The starting design is a 114-residue nanobody that sits against helical surface and an adjoining loop of UDP-N-acetylmuramoyl-L-alanyl-D-glutamate synthetase from Bacilli. All structures and binding effects here are computed, and none has been measured.

Target sequence: MKVIDQFKNKKVLVLGLAKSGESAARLLDKLGAIVTVNDGKPFEDNPAAQSLLEEGIKVVTGGHPLELLDEEFALMVKNPGITYSNPMIEKALAKGIPVLTEVELAYLISEAPIVGITGSNGKTTTTTMIGEVLTAAGQHGLLSGNIGYPASQVAQTASDKDTLVMELSSFQLMGVQEFHPETCGYYQPHANSYRLSWFF

Starting nanobody: DVQLQESGGGLVQAGGSLRLSCAASGSIASSRMAGWWRQAPGKEREFVARIRRDGSIKLADSVKGRFTISIDSAENTLALQMNRLKPEDTAVYYCFAKDDDTYWGQGTQVTVSS

Predicted structure:
Amino acid sequence: MKVIDQFKNKKVLVLGLAKSGESAARLLDKLGAIVTVNDGKPFEDNPAAQSLLEEGIKVVTGGHPLELLDEEFALMVKNPGITYSNPMIEKALAKGIPVLTEVELAYLISEAPIVGITGSNGKTTTTTMIGEVLTAAGQHGLLSGNIGYPASQVAQTASDKDTLVMELSSFQLMGVQEFHPETCGYYQPHANSYRLSWFF
Amino acid sequence: DVQLQESGGGLVQAGGSLRLSCAASGSIASSRMAGWWRQAPGKEREFVARIRRDGSIKLADSVKGRFTISIDSAENTLALQMNRLKPEDTAVYYCFAKDDDTYWGQGTQVTVSS
């Protein structure tokens, strides 16, 4: 993975711990961020939170206390399944805190070129077919994003000899800034998001 | 199964130093992570320090500038150098090694007298 310094000593809030949130928290901690994780599940029912706490990552479980955002976070990374109507996200946006998904983190650290697939129908079929075409061409297509493993997890071990083939939901794309795949699927402009370019 | 054995605890006056060691039955350097937690009497366990396989270190705020964590790959030991000890540092210190599962030592007592 690329060595980047932009998160070093930055306070980052990770909202939600599904596989993508857990991967994002560990990656940000590895990059030197001051990570806080917030998840709705109680601590005793939350093996992911327990494991992160053992690693020295701050966890806030059992709810979404708005007072947590009284701290000066530089960034929020949300689980893409959490809607923008969530009060934590609304307060972060009102404070001018960038709200990203782990797709942005994957882009920033990836040594592998990225092929992004989005749209309403046929994303999984198209993503799988592109992986098969890359394999037939003697290339290493690694499936990630909305299918398989989290993009931020796959990107950590991928080399410039691999290709990340990402199935992307609209929610994942709403939370990007620098994300710019080498070859495109469909992209919709978003009022508060970075525009992705299409390429074939 | 990794077995861990702490040593180097004891009684020391405030301002003094101790070096804790943790010997492992398996390669501690190949573990994803290794580190130290502590528990004072009647208190919850608290994070002290950890070191990742790639050499990245994290220390609790309460020990930054005073404690140093390291791995000796040749001796297969994890070390915690504790300087400028305070009475608040009095606790049982547990080493751990983490891959998919977490393995813990039995603990070693550190007592800092005022």
């Amino acid at each position: 993975m690329k060595v980047i310094d932009q998160f070093k000593n930055k306070k980052v809030l990770v909202l939600g711990l599904a596989k993508s949130g857990e991967s994002a928290a560990r990656l940000l901690d590895k990059l030197g961020a001051i990570v806080t994780v917030n998840d709705g599940k109680p601590f005793e029912d939350n093996p992911a939170a327990q494991s992160l706490l053992e690693e020295g990552i701050k966890v806030v479980t059992g709810g979404h206390p708005l007072e947590l955002l009284d701290e000066e976070f530089a960034l929020m990374v949300k689980n893409p399944g959490i809607t923008y109507s969530n009060p934590m996200i609304e307060k972060a946006l009102a404070k001018g805190i960038p709200v990203l998904t782990e797709v942005e983190l994957a882009y920033l650290i990836s040594e592998a070129p990225i092929v992004g697939i989005t749209g309403s129908n046929g994303k999984t079929t198209t993503t799988t077919m592109i992986g098969e075409v890359l394999t037939a061409a003697g290339q290493h297509g690694l499936l990630s994003g909305n299918i398989g493993y989290p993009a931020s997890q796959v990107a950590q071990t991928a080399s410039d000899k691999d290709t990340l083939v990402m199935e992307l939901s609209s929610f994942q794309l709403m939370g990007v800034q620098e994300f710019h795949p080498e070859t495109c699927g469909y992209y919709q402009p978003h009022a508060n998001s970075y525009r992705l370019s299409w390429f074939f | 199964d990794v077995q861990l054995q702490e040593s180097g605890g004891g009684l020391v006056q405030a301002g003094g130093s101790l070096r804790l060691s943790c010997a492992a039955s398996g390669s501690i350097a190949s573990s994803r992570m290794a580190g130290w937690w502590r528990q004072a009497p009647g208190k919850e366990r608290e994070f002290v320090a950890r070191i990742r396989r790639d050499g990245s270190i994290k220390l609790a705020d309460s020990v930054k500038g005073r404690f140093t964590i390291s791995i000796d790959s040749a001796e297969n030991t994890l070390a915690l150098q504790m300087n400028r000890l305070k009475p608040e540092d009095t606790a049982v210190y547990y080493c751990f090694a983490k891959d998919d599962d977490t393995y813990w030592g039995q603990g070693t007592q550190v007592t800092v007298s005022s």

Numbering runs sequentially along each chain, with no antibody scheme. In the binder's CDR2, Arg50, Arg52 and Lys58 form salt bridges with target Asp29, while Asp54 pairs with target Lys30. CDR1 brings Arg32 and Met33 to target Glu55, and CDR3 brings Lys98 and Thr102 to target Glu54. Framework residues Trp37 and Phe47 cover the target stretch from Leu53 to Gly56. Each step modifies the current lead, initially this design.

## Step 1: Met33 and Arg53

Checked in silico, isoleucine in place of Met33 with lysine in place of Arg53 looks like a wash. Isoleucine rests against target Glu55 as methionine does, and position 53 has no lasting contact either way. Binder Lys98 picks up a hydrogen bond to the backbone of target Ser51 without evident benefit, and neither swap is kept.

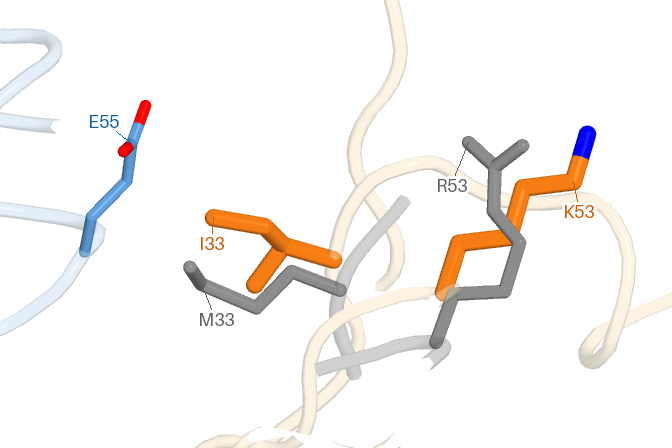
Isoleucine in place of Met33 and lysine in place of Arg53, with old side chains gray, new ones orange and target Glu55 blue. Each close-up shows one of several predicted models, with close polar atoms joined by dashes; a bond that most other predictions lack is treated as absent in the text.

## Step 2: Met33 and Lys58

With tyrosine in place of Met33 and asparagine in place of Lys58, predicted affinity is sharply reduced. The variant has no reliable placement, so any explanation is inference. Short, neutral asparagine cannot reproduce lysine's salt bridge to target Asp29, and tyrosine may crowd target Glu55.

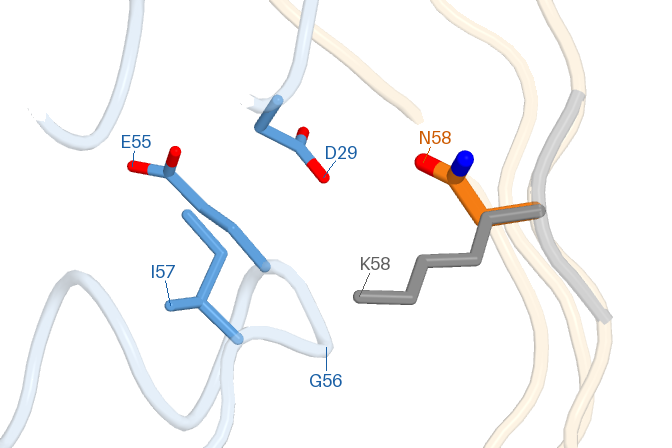
Asparagine in place of Lys58, overlaid on the earlier pose with target Asp29 and Gly56.

## Step 3: Lys58, Phe96 and Thr102

So, glutamate in place of Lys58, tyrosine in place of Phe96 and leucine in place of Thr102, versus the current lead: modelled binding is far weaker. How the variant sits is uncertain. Glutamate probably repels target Asp29, and leucine lacks the hydroxyl that threonine can offer target Glu54.

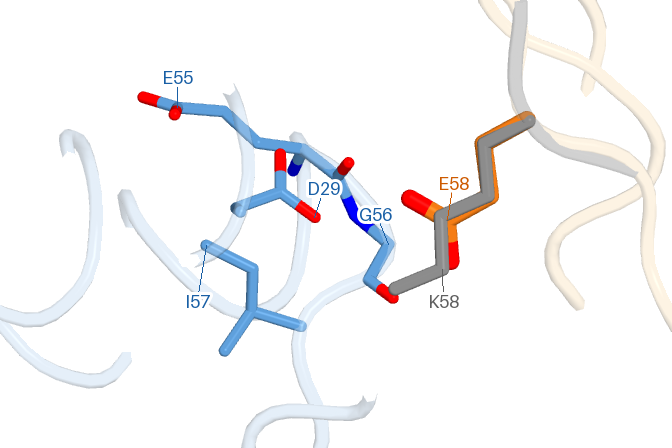
Glutamate in place of Lys58, overlaid on the earlier pose with target Asp29 and Gly56.

## Step 4: Arg50 and Phe96

Against the current lead, the variant with asparagine in place of Arg50 and histidine in place of Phe96 loses heavily on predicted affinity. No trustworthy pose emerges. Losing arginine's salt bridge to target Asp29 is a likely cause, though Phe96, which only grazes target Glu54, could also matter.

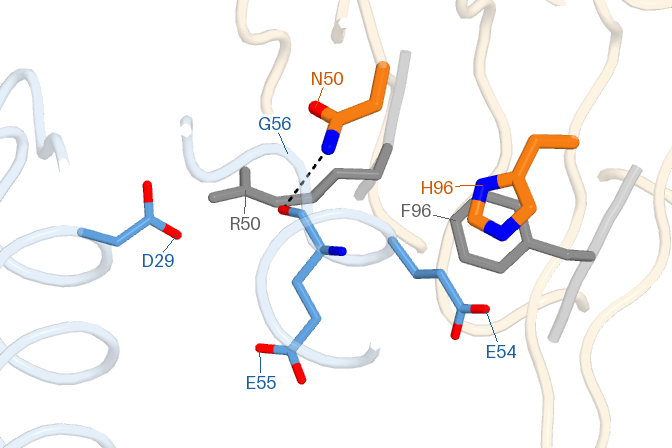
Asparagine in place of Arg50 and histidine in place of Phe96, with target Asp29 and Glu54.

## Step 5: Arg50, Lys58 and Thr102

Carrying isoleucine in place of Arg50, arginine in place of Lys58 and lysine in place of Thr102, the binder is expected to attach much less firmly. Its new contacts cannot be read reliably. Position 58 stays positive, but isoleucine cannot pair with target Asp29, and lysine may be too long for threonine's spot against target Glu54.

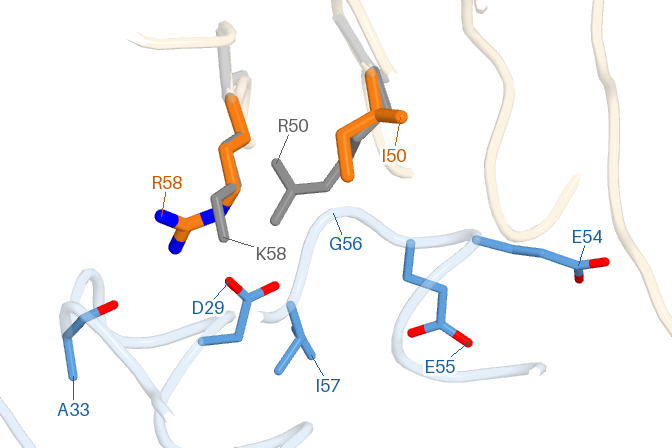
Arginine in place of Lys58 and isoleucine in place of Arg50, overlaid on the earlier pose with target Asp29 and Gly56.

## Step 6: Met33, Ala34 and Arg52

In silico, isoleucine in place of Met33, serine in place of Ala34 and leucine in place of Arg52 look like an upgrade. Position 52 trades its salt bridge with target Asp29 for packing against target Lys30. Lysine's hydrocarbon stem suits leucine, and binder Arg50 and Lys58 still serve the aspartate, so arginine may be dispensable here.

Binder Ile33 stays against target Glu55, Ser34 makes no stable contact, and Lys98 gains the backbone bond seen in step 1 while nearing the like-charged target Arg26. Leucine is a plausible source of the gain, but it is not tested alone. All three swaps enter the current lead.

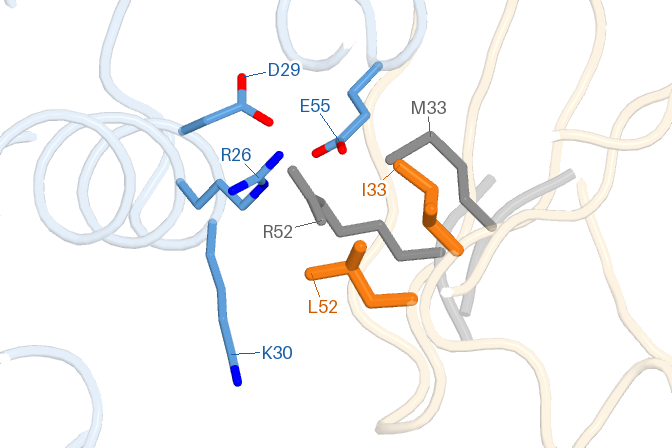
Leucine in place of Arg52 and isoleucine in place of Met33, with target Arg26, Asp29, Lys30 and Glu55.

## Step 7: Lys58 and Thr102

After histidine in place of Lys58 and serine in place of Thr102, computed affinity is reduced. The binder sits differently: position 58 leaves target Asp29 and Gly56 for target Ile34, and position 102 moves from target Glu54 to Glu55. Packing replaces a salt bridge and hydrogen bonds, apparently a poor trade on this charged surface.

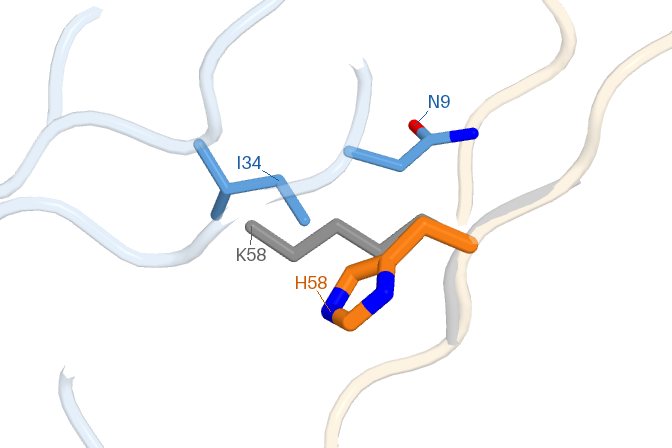
Histidine in place of Lys58, with target Asn9 and Ile34 and the old binder overlaid on the new pose.

## Step 8: Arg50 and Leu52

Set asparagine in place of Arg50 and isoleucine in place of Leu52 against the current lead, and the variant is predicted to bind far more weakly. It finds no convincing pose. As in step 4, asparagine removes a charged partner of target Asp29, although isoleucine may also fit target Lys30 less well.

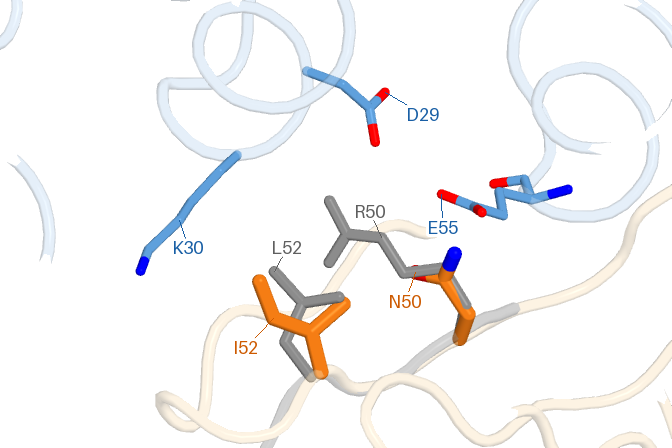
Asparagine in place of Arg50 and isoleucine in place of Leu52, overlaid on the earlier pose with target Asp29 and Lys30.

## Step 9: Arg32 and Ile33

The variant with serine in place of Arg32 and asparagine in place of Ile33 loses to the current lead by a wide margin on modelled affinity. Its placement is unresolved. Both old residues meet target Glu55, by salt bridge and by packing, and disturbing that probably outweighs any relief of repulsion from target Arg26.

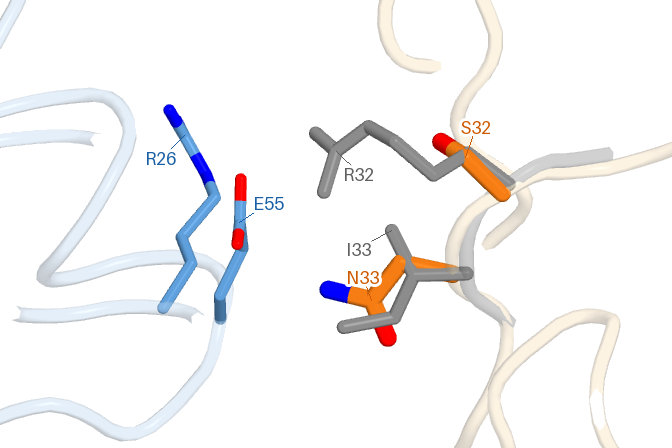
Serine in place of Arg32 and asparagine in place of Ile33, overlaid on the earlier pose with target Arg26 and Glu55.

## Step 10: Ser56 and Asp101

With proline in place of Ser56 and arginine in place of Asp101, the binder is predicted to hold on more firmly. Serine only brushes target Lys30, whereas proline's nonpolar ring settles against it. Position 101 has no persistent contact before or after, though a positive charge might suit the target's glutamates from a distance.

Binder Arg50 gains a hydrogen bond to the backbone of target Glu55, while binder Lys58 exchanges its salt bridge with target Asp29 for packing against target Gly56. Either swap could be responsible, and both are carried forward.

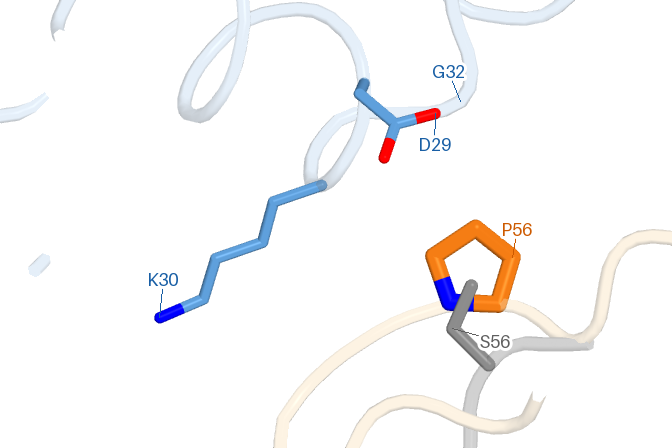
Proline in place of Ser56, with target Asp29, Lys30 and Gly32 and the old binder overlaid on the new pose.

## Step 11: Ser31 and Ile57

Checked computationally, phenylalanine in place of Ser31 with threonine in place of Ile57 looks like an upgrade. Neither position touches the target consistently, so their own contacts do not explain it. The effect may be indirect: binder Lys58 recovers its salt bridge to target Asp29, giving up its packing against target Gly56, and binder Arg50 moves its hydrogen bond from the backbone of target Glu55 to that of Asp29. This becomes the current lead.

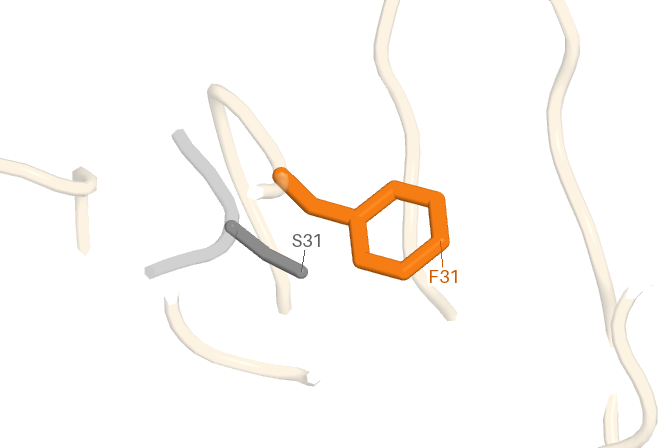
Phenylalanine in place of Ser31, with no target residue near enough to draw.

## Step 12: Ile33, Pro56 and Thr102

With tyrosine in place of both Ile33 and Pro56, and histidine in place of Thr102, predicted affinity falls steeply. There is no dependable pose to inspect. Compact residues lying against target Glu55, Lys30 and Glu54 all become aromatic, so crowding is a reasonable guess.

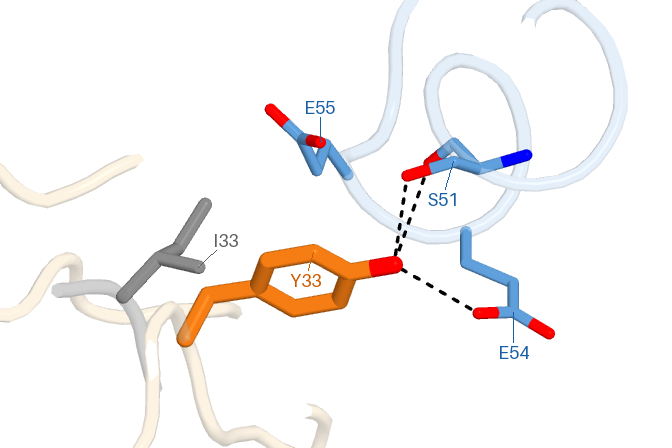
Tyrosine in place of Ile33, with target Ser51, Glu54 and Glu55.

## Step 13: Asp54 and Phe96

So, glutamate in place of Asp54 and aspartate in place of Phe96, versus the current lead: computed binding is much weaker. The pose is in doubt. Glutamate keeps the charge that pairs with target Lys30, albeit with longer reach. Aspartate seems the likelier problem, since it replaces a hydrophobic ring with a negative charge near target Glu54.

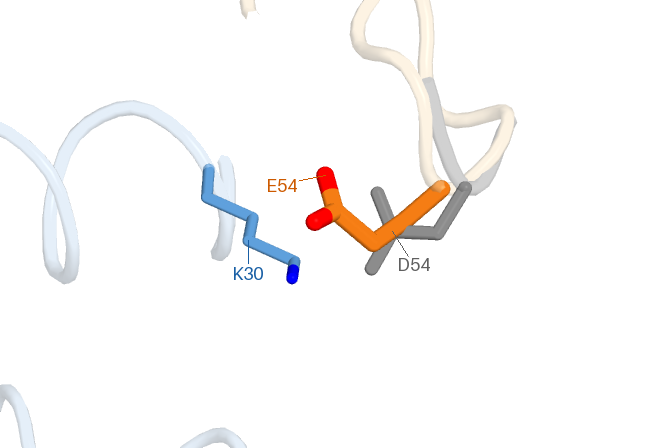
Glutamate in place of Asp54, overlaid on the earlier pose with target Lys30.

## Step 14: Ile33, Leu52 and Phe96

Against the current lead, phenylalanine in place of Ile33, alanine in place of Leu52 and leucine in place of Phe96 lose badly on predicted affinity. The binder shifts, with position 33 moving from target Glu55 to Glu54. Alanine no longer reaches target Lys30, and position 96 still only skims target Glu54. Among other rearrangements, binder Arg32 loses its salt bridge to target Glu55. Too much bulk at 33 and too little at 52 would fit these changes.

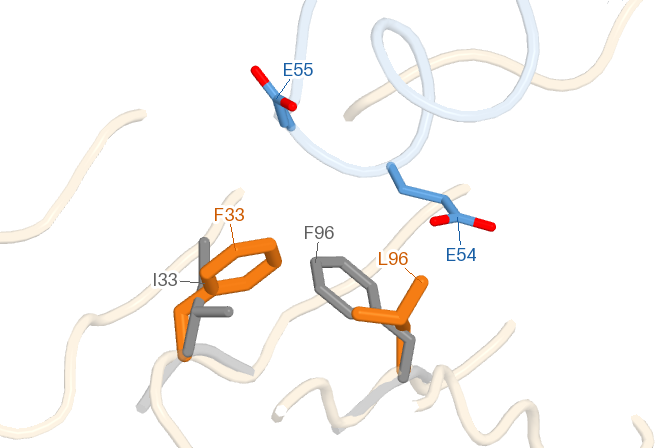
Phenylalanine in place of Ile33 and leucine in place of Phe96, with target Glu54 and Glu55 and the old binder overlaid on the new pose.

## Step 15: Arg50, Asp54 and Lys58

Carrying lysine in place of Arg50, tyrosine in place of Asp54 and histidine in place of Lys58, the binder is expected to attach far less firmly. No clear arrangement emerges. Lysine may fail to engage both the side chain and backbone of target Asp29 as arginine does, while tyrosine and mostly neutral histidine probably forfeit the salt bridges to target Lys30 and Asp29.

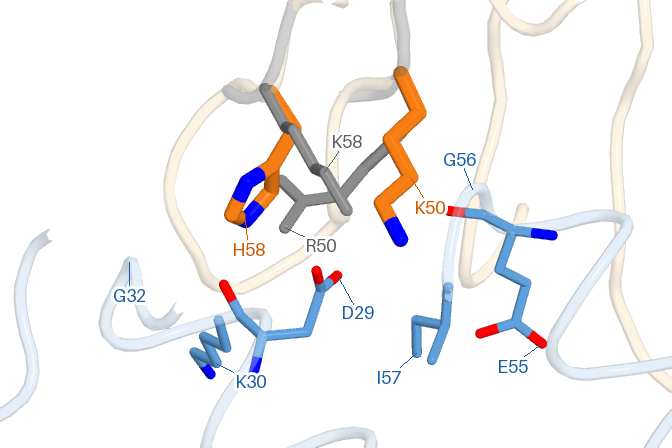
Histidine in place of Lys58 and lysine in place of Arg50, overlaid on the earlier pose with target Asp29, Lys30 and Gly56.

## Step 16: Asp54, Lys58 and Thr102

In silico, glutamine in place of Asp54, histidine in place of Lys58 and lysine in place of Thr102 look like a major downgrade. The variant cannot be placed with confidence. Charge pairing with target Lys30 and Asp29 is presumably lost, and offering a lysine to target Glu54 does not make up for it.

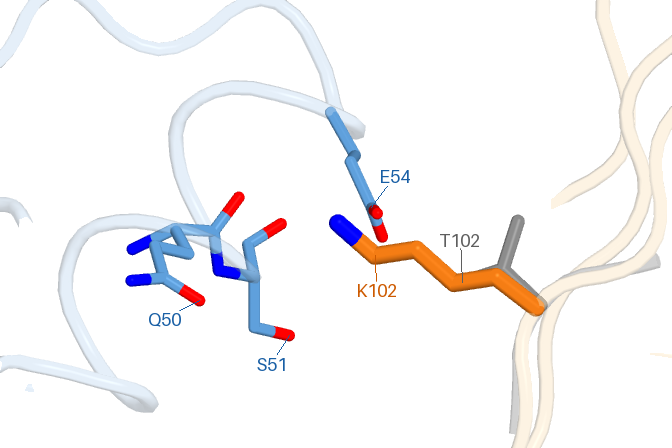
Lysine in place of Thr102, overlaid on the earlier pose with target Gln50, Ser51 and Glu54.

## What the predictions favor

The best design is the lead from step 11, predicted to bind far better than the start, with a confidently modelled interface. Its new residues are Phe31, Ile33, Ser34, Leu52, Pro56, Thr57 and Arg101.

Final nanobody: DVQLQESGGGLVQAGGSLRLSCAASGSIASFRISGWWRQAPGKEREFVARILRDGPTKLADSVKGRFTISIDSAENTLALQMNRLKPEDTAVYYCFAKDDRTYWGQGTQVTVSS

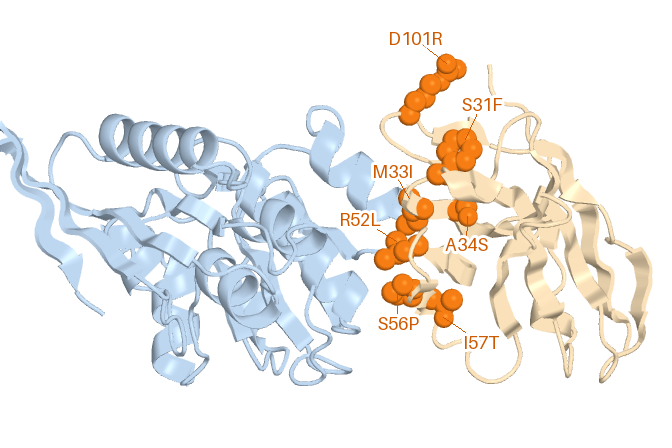
The final complex, with the target pale blue, the binder pale orange and side chains that differ from the start as orange spheres.

The predictions favor matched charges bordered by compact packing, though swaps always come in groups, so each position's role is inferred. Target Asp29 is best served by binder Arg50 and Lys58, the latter also bonding to the backbone of target Gly56. Target Lys30 suits an aspartate at binder position 54, flanked by nonpolar Leu52 and Pro56.

Around target Glu54 and Glu55, the favored binder has positive Arg32 and Lys98, a small hydrogen-bonding Thr102 and a nonaromatic hydrophobic residue at 33, either isoleucine or methionine. Its Trp37, Phe47 and Trp104 supply aromatic packing, with no alternatives tested.

Avoid aromatic rings at binder position 33 and acidic side chains facing the target's acids. Be wary of replacing binder Arg50, Asp54, Lys58, Phe96 or Thr102, since every variant that alters one, even conservatively, is predicted to bind more weakly. The modelled gains come from keeping those residues and adjusting the positions around them.